The target is a Toprim subdomain protein from Methanomassiliicoccales.

Target sequence: MNDDERLRRLDEILDRIQSMSSDHVILVEGKNDRRSLLDLNLSLDTIEVQRDGGPLRAAEMVYESGKKAIILTDWDDRGDRLAKDLSEQLSALCISYDMNIRKDLRDICIKDIKDVESLHSLYVRLERNVL

Starting minibinder sequence: SREEIRRKIERLEGDLESAQGLVAQFPLDVAKLREKGDSPAPQQMLANVKKRHVFDQEDVVVTKAKLAAARAELAQ

The predicted pose of the binder on its target:
Amino acid sequence: MNDDERLRRLDEILDRIQSMSSDHVILVEGKNDRRSLLDLNLSLDTIEVQRDGGPLRAAEMVYESGKKAIILTDWDDRGDRLAKDLSEQLSALCISYDMNIRKDLRDICIKDIKDVESLHSLYVRLERNVL
Amino acid sequence: SREEIRRKIERLEGDLESAQGLVAQFPLDVAKLREKGDSPAPQQMLANVKKRHVFDQEDVVVTKAKLAAARAELAQ
Repeated sequence: MNDDERLRRLDEILDRIQSMSSDHVILVEGKNDRRSLLDLNLSLDTIEVQRDGGPLRAAEMVYESGKKAIILTDWDDRGDRLAKDLSEQLSALCISYDMNIRKDLRDICIKDIKDVESLHSLYVRLERNVL
Repeated sequence: SREEIRRKIERLEGDLESAQGLVAQFPLDVAKLREKGDSPAPQQMLANVKKRHVFDQEDVVVTKAKLAAARAELAQ
């Protein structure tokens, strides 16, 4: 996949996230991930899963919000395990969650980055490479 | 490169802090869920917490080893 196509697909995914913002909370690992999404001009409720309580507290916060969840953890082994743990706790609370955003971003990003905090820098680099 | 190694160390330090926090949180999570009683949701959440605790304990050990290796690599 060339950089033109990667940038186009990345833009489509970012638009999809923004369209979900009214009824979804996005779950990221930490503060730097949140900042990367803000730098990409995404405006939605965000929970930093690893800050003060892990998957259990994150799922409880989503439950209290009355919203659905987008699971967006890093694409390494630790992030994969965290995504699974979040999905299990959300399922226990009968909360709908999306993992397609994470999968689709992984397909664009995995050759260059494995973490969410690097998404903004990847986007900037792709823009420079695409005249 | 040295900058790539430094970013790896910073990432691993964050991972370690998170894993250690989850290990410390475990008894509090168990106590909270046991107070919610025997209905299906809190019992499933408790099972999930117990399963994860095994991995969190291992995660601390593995992350410490990776961090030590990365710091040694940077020192070269």

All structures and binding outcomes described here are computed predictions, not measurements.

## Step 1: positions 48, 49, 55 and 59

The binder's second helix receives four mutations: N to K at position 48, V to T at 49, F to Y at 55 and D to N at 59. The result is a large predicted loss, and the starting design remains the parent sequence. In it, binder N48 hydrogen-bonds to target E88 and Q89, V49 rests against target L56, F55 lies against target R81, and D59 forms salt bridges with target R78 and R81. The variant cannot be placed reliably, and no single mutation can be blamed.

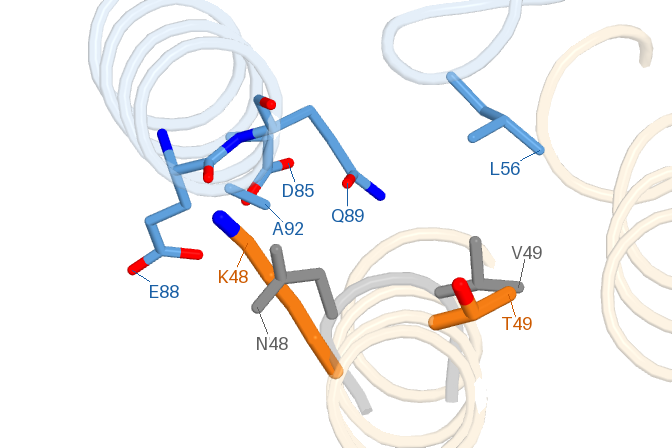
N to K at position 48 and V to T at 49, with the variant overlaid on the parent pose, showing old side chains in gray, new ones in orange and target L56, E88 and Q89 in blue. The close-ups each come from a single predicted structure, whose polar contacts are dashed; the text goes by what most predictions agree on, which may be fewer bonds.

## Step 2: positions 19 and 52

With A to D at position 19 and R to Q at 52, predicted binding is much stronger. Binder A19 only grazes target R78, whereas D19 forms a salt bridge with it. Binder R52 lies against target P55 and D85; Q52 keeps the D85 contact and hydrogen-bonds to that residue's backbone and to target E88. Binder D56 also gains a salt bridge to target R81, while D59 loses its bridge to target R78. Either mutation could account for the gain, and both enter the parent sequence.

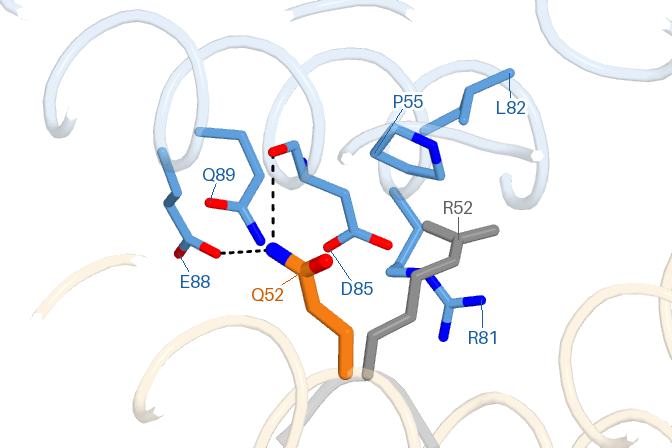
R to Q at position 52, beside target P55, D85 and E88.

## Step 3: position 41

A to L at position 41 is inferior by the score and is not kept. The binder's alanine brushes target A92, and leucine reaches target L93 as well, but engages neither closely. These light contacts do not explain the loss.

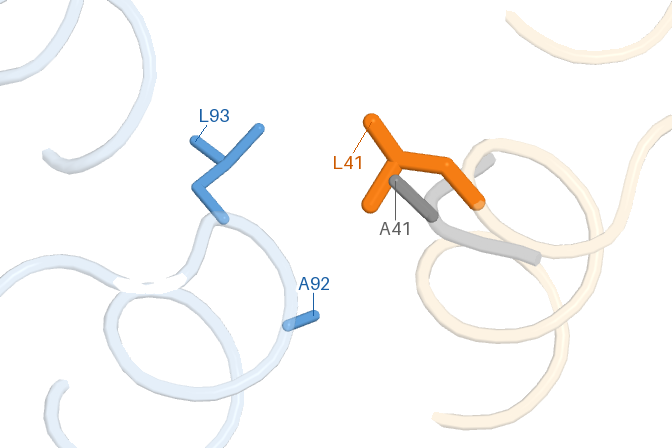
A to L at position 41, near target A92 and L93.

## Step 4: position 59

On mutation of D to P at position 59, the modelled interface deteriorates sharply. Binder D59 forms a salt bridge with target R81, and the variant has no dependable binding arrangement. Proline removes the charge and lacks the backbone NH needed for helical hydrogen bonding, so it may also disturb the second helix. Aspartate stays.

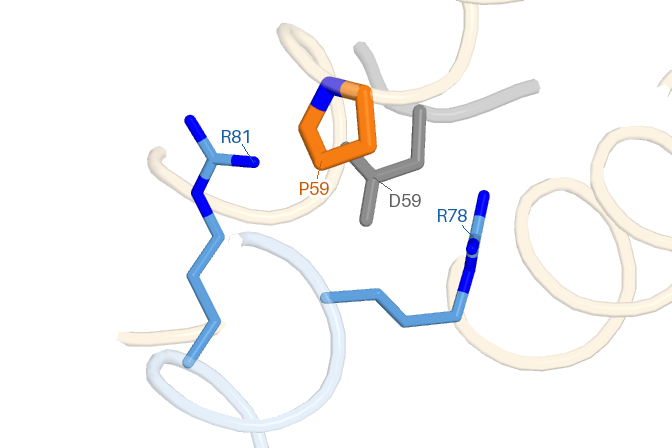
D to P at position 59, with target R78 and R81.

## Step 5: positions 32 and 45

K to T at position 32 and M to F at 45 make predicted binding far weaker, and both are discarded. Binder K32 pairs with target E60, while M45 lies against target L56 and L93 and has a backbone hydrogen bond with target Q89. Threonine cannot supply the charge, and a rigid ring may fit poorly where flexible methionine sits. The variant's placement is too uncertain to confirm either idea.

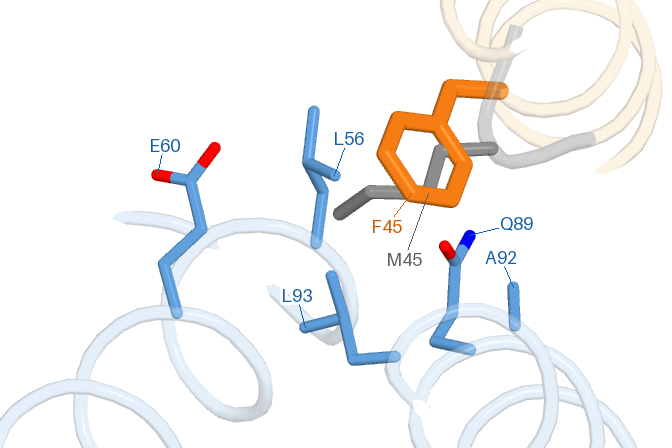
M to F at position 45, among target L56, Q89 and L93.

## Step 6: position 48

N to S at position 48 brings a large predicted loss. Binder N48 fits against target E88 and Q89, hydrogen-bonding to Q89 and to the backbone of E88. Serine still bonds to both residues, but without the close fit or the backbone bond. Binder M45 and V49 also lose target L56, with M45 gaining target A92, and Q52 loses its bond to target E88. Asparagine, which is retained, may help seat this whole stretch of helix.

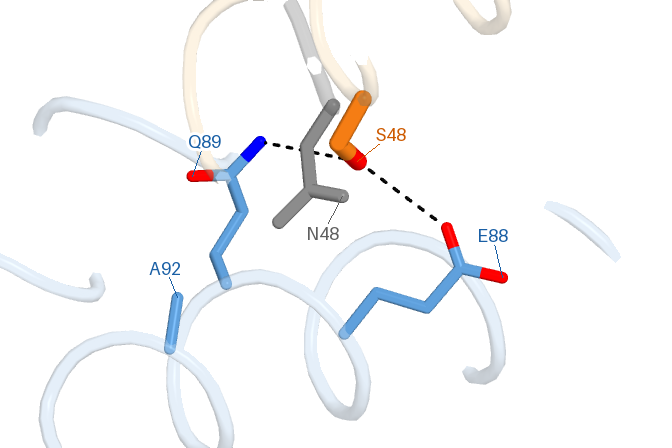
N to S at position 48, facing target E88, Q89 and A92.

## Step 7: position 52

The mutation Q to Y at position 52 is far inferior by the score. The binder shifts, and Y52 meets target R34, E48 and D52 in place of D85 and E88. Despite new hydrogen bonds there, binder M45, V49 and D56 lose their respective links to target Q89, L56 and R81. The ring may be too bulky for the original site, and the parent sequence keeps glutamine.

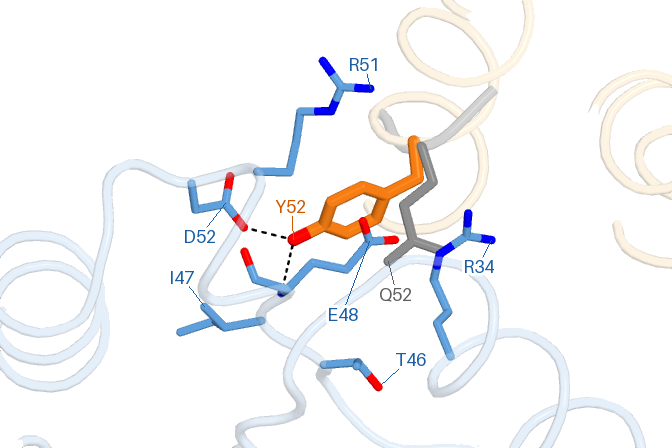
Q to Y at position 52, with the old binder overlaid on the new pose near target R34, E48 and D52.

## Step 8: position 51

Predicted binding is much weaker after K to Y at position 51. Binder K51 forms a salt bridge with target E88, whereas tyrosine finds no lasting partner. Binder R11 also loses its bridge to target D74, and the backbone hydrogen bonds with target Q89 and D85 disappear. A positive charge facing target E88 appears valuable, and lysine stays.

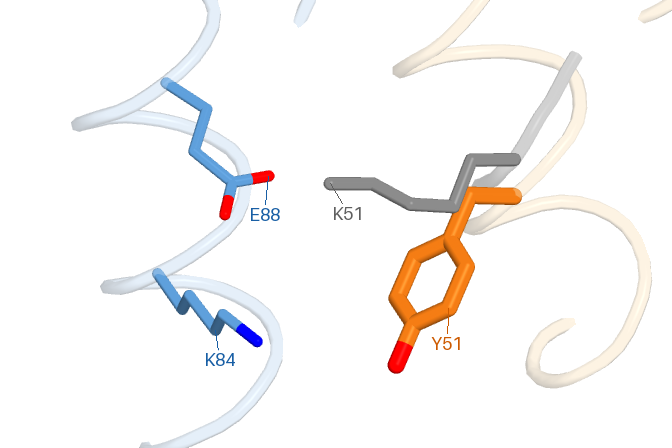
K to Y at position 51, near target K84 and E88.

## Step 9: position 55

F to I at position 55 causes the modelled interface to deteriorate greatly and is rejected. Both side chains make only glancing contact with target R81, so the local contacts explain little. Further along the helix, binder M45 loses its hydrogen bond with target Q89, and Q52 its bonds with target D85 and E88. The beta-branched side chain may alter how the helix sits.

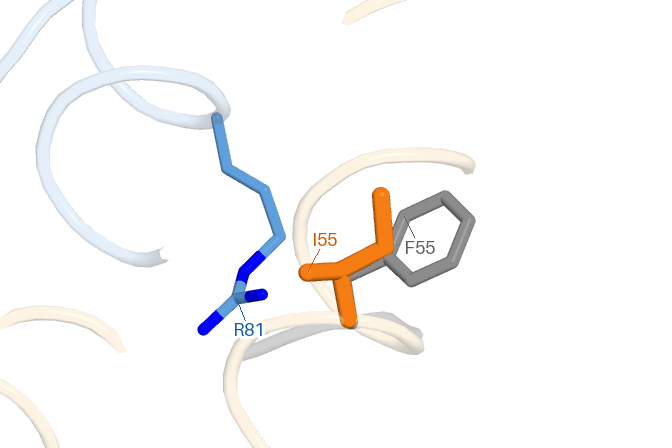
F to I at position 55, beside target R81.

## Step 10: position 29

Mutating D to Y at position 29 gives a large predicted loss. Binder D29, on the first helix, rests against target L56, and with tyrosine no trustworthy pose emerges. There may be too little room here for an aromatic ring. The parent sequence is unchanged.

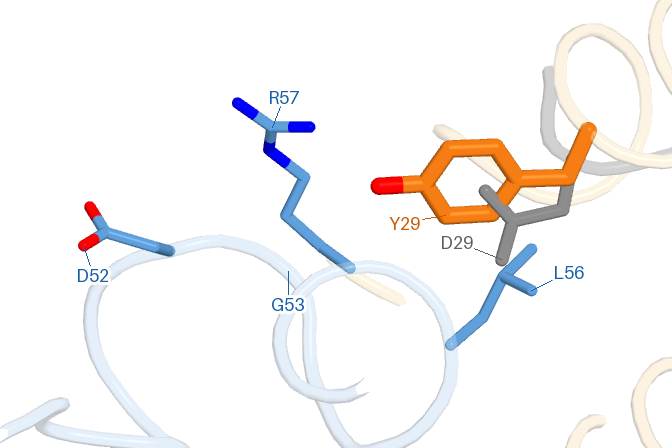
D to Y at position 29, near target G53, L56 and R57.

## Step 11: positions 19, 48, 56 and 59

This step combines D to N at position 19, N to R at 48, D to E at 56 and D to L at 59. The variant is far inferior by the score and is dropped. In the parent sequence, the aspartates pair with target R78 or R81, and N48 bonds to target E88 and Q89. The variant adopts a different pose, in which none of the new residues holds a consistent contact. Lost charge and added bulk are both plausible causes.

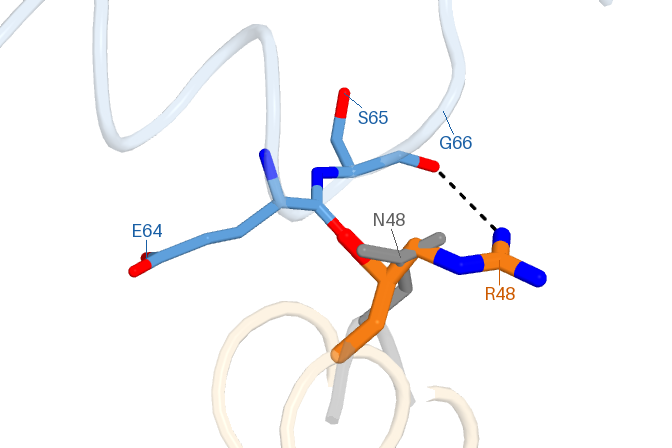
N to R at position 48, with the old binder overlaid on the new pose near target E64, S65 and G66.

## Step 12: positions 15, 49, 51 and 52

The mutations are D to W at position 15, V to D at 49, K to Y at 51 and Q to D at 52. Predicted binding is far weaker, and none is kept. They remove the charges that pair binder D15 with target R78 and K51 with target E88, and put acids at positions facing the target's nonpolar L56 and acidic D85. The pose is uncertain, but the mutation at 51 is already very costly alone in step 8.

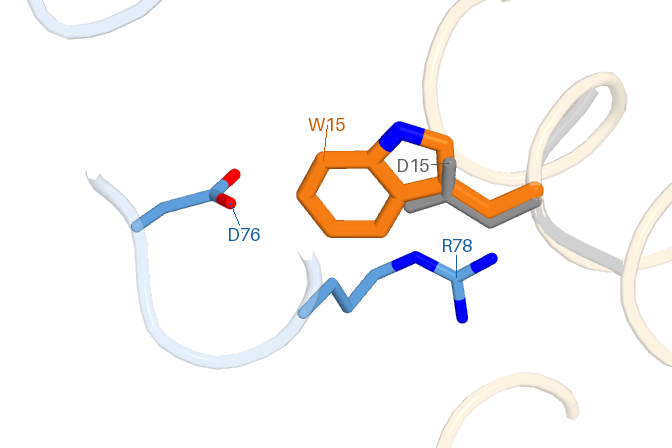
D to W at position 15, with the variant overlaid on the parent pose near target D76 and R78.

## Step 13: positions 11 and 22

R to K at position 11 together with L to V at 22 produces a large predicted loss. Binder R11 forms salt bridges with target D74 and D115, and L22 skims target G54 and P55. Neither replacement maintains a contact, and binder Q52 loses its bond to target E88. Both mutations preserve chemical character but shorten the side chain, so reach may matter. The parent sequence stands.

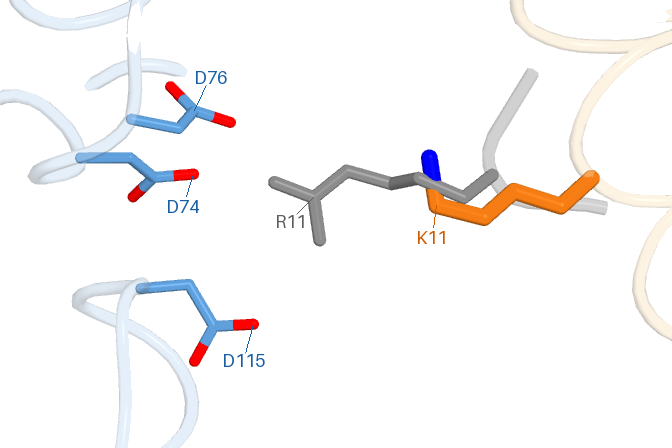
R to K at position 11, with target D74, D76 and D115.

## Step 14: position 55

F to D at position 55 yields a predicted gain and joins the parent sequence. Where phenylalanine only brushes target R81, binder D55 settles against it, although this brings its charge near the like charge of target D85. No salt bridge is modelled for D55, but an acid may suit the arginine's surroundings better than nonpolar phenylalanine or isoleucine does.

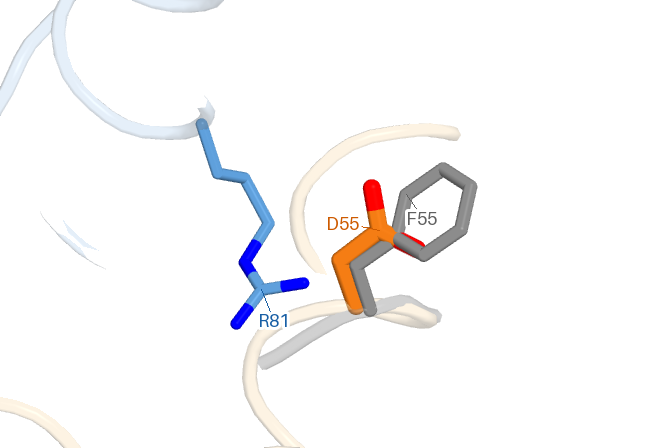
F to D at position 55, beside target R81.

## Step 15: positions 18, 19, 32 and 51

The binder takes S to D at position 18, D to A at 19, K to Y at 32 and K to R at 51. The modelled interface improves, and all four are carried forward. Binder Y32 exchanges the salt bridge with target E60 for a hydrogen bond and lies against both E60 and target L56. Binder R51 preserves the bridge to target E88, D18 stays against target Q50, and A19 gives up the bridge to target R78.

Elsewhere, binder D59 regains target R78, Q25 meets target G53 and M45 meets target E60, while R11 loses its bridge to target D115. The tyrosine's broader contact is a plausible contributor, but the gain belongs to the set as a whole.

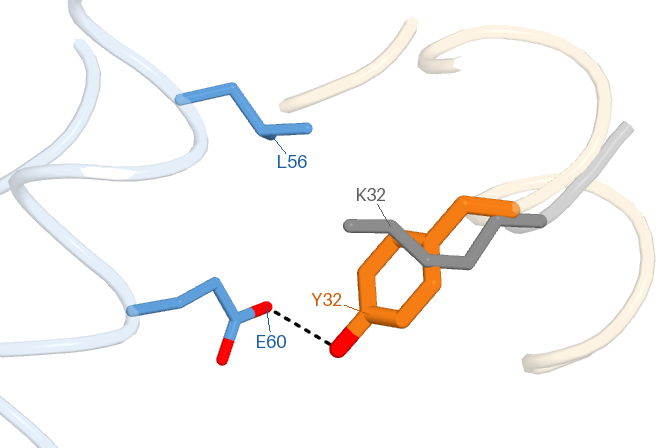
K to Y at position 32, with target L56 and E60.

## Step 16: position 22

With L to E at position 22, predicted binding is weaker, so leucine stays. Both side chains sit at the fringe of target Q50, G54 and P55. Binder D55 gains a backbone hydrogen bond with target R81, while D15 loses one with target R78. Bringing a charge to the interface without a partner may carry a desolvation cost.

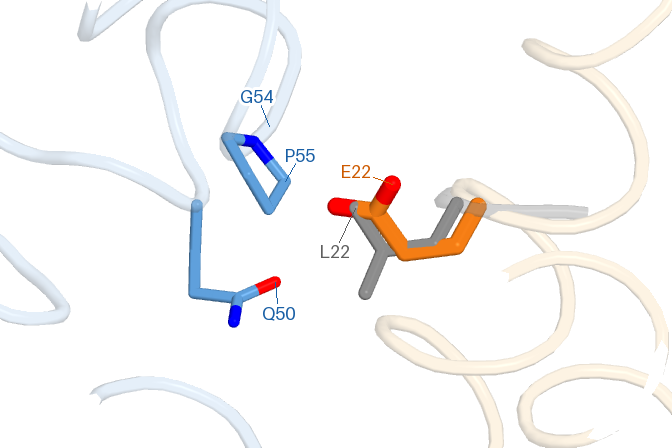
L to E at position 22, near target Q50, G54 and P55.

## Step 17: positions 25 and 41

Q to H at position 25 plus A to Y at 41 is inferior by the score, and neither is adopted. Binder H25 keeps the contact with target G53, and Y41 rests against target A92 and C94, but D15 loses its backbone hydrogen bond with target R78. As in step 3, a larger residue at 41 accompanies a loss, although here the histidine may be responsible.

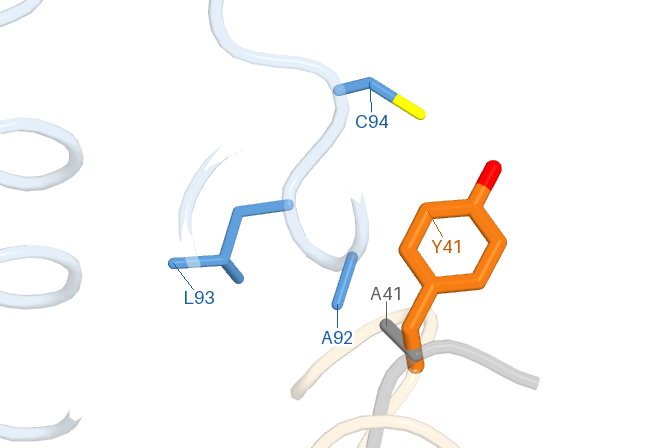
A to Y at position 41, beside target A92, L93 and C94.

## Step 18: position 52

Q to H at position 52 leaves predicted binding essentially unchanged. Like glutamine, binder H52 hydrogen-bonds to target D85 and E88. It also touches target Q89, while binder N48 fits less closely against target E88. A moderately sized hydrogen-bonding side chain seems to be what suits this site. The parent sequence keeps Q52.

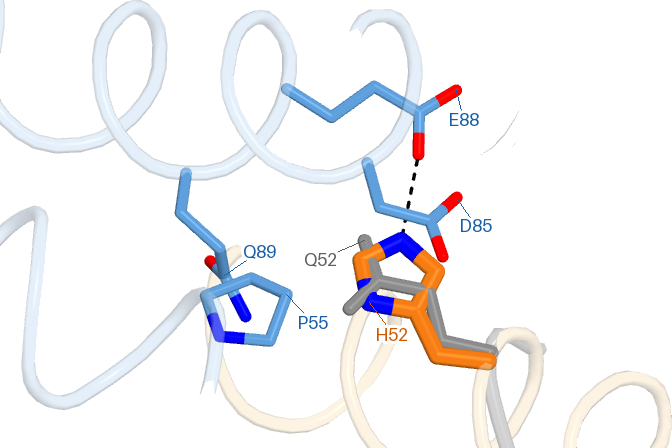
Q to H at position 52, among target P55, D85, E88 and Q89.

## The resulting design

The best design overall is the one from step 15: SREEIRRKIERLEGDLEDAQGLVAQFPLDVAYLREKGDSPAPQQMLANVKRQHVDDQEDVVVTKAKLAAARAELAQ

It differs from the start by S to D at position 18, K to Y at 32, K to R at 51, R to Q at 52 and F to D at 55. Its predicted binding is much stronger than that of the starting design, and its interface is modelled with confidence.

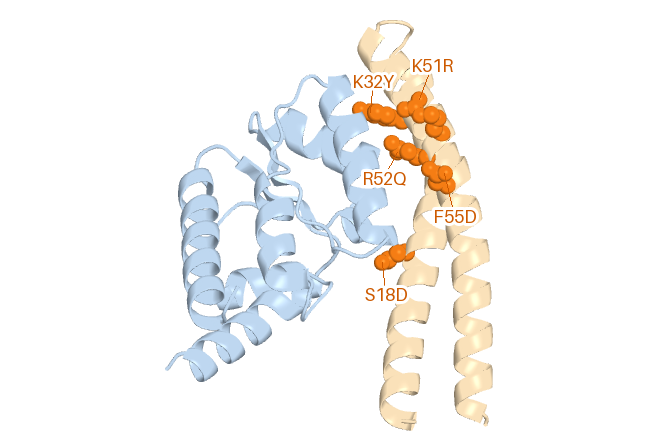
The final complex, with the target in pale blue, the binder in pale orange and the side chains that differ from the start as orange spheres.

The predictions favor a binder that matches three neighboring areas of this target. Opposite target D85, E88 and Q89, they favor asparagine at binder position 48, a positive side chain at 51, and glutamine or histidine at 52. Opposite target R78 and R81, they favor acids, supplied by binder D15, D55, D56 and D59; an acid at 19 is dispensable in the final combination. Around target L56, the favored design gathers binder D29, Y32, L33, M45 and V49, with Y32 also bonding to target E60, though most of these positions are not examined singly.

The predictions disfavor tyrosine at binder positions 29, 51 and 52, serine at 48, isoleucine at 55 and proline within the helix at 59. At the margins, they prefer leucine to glutamate at 22 and a small residue at 41, where added contact brings no predicted gain.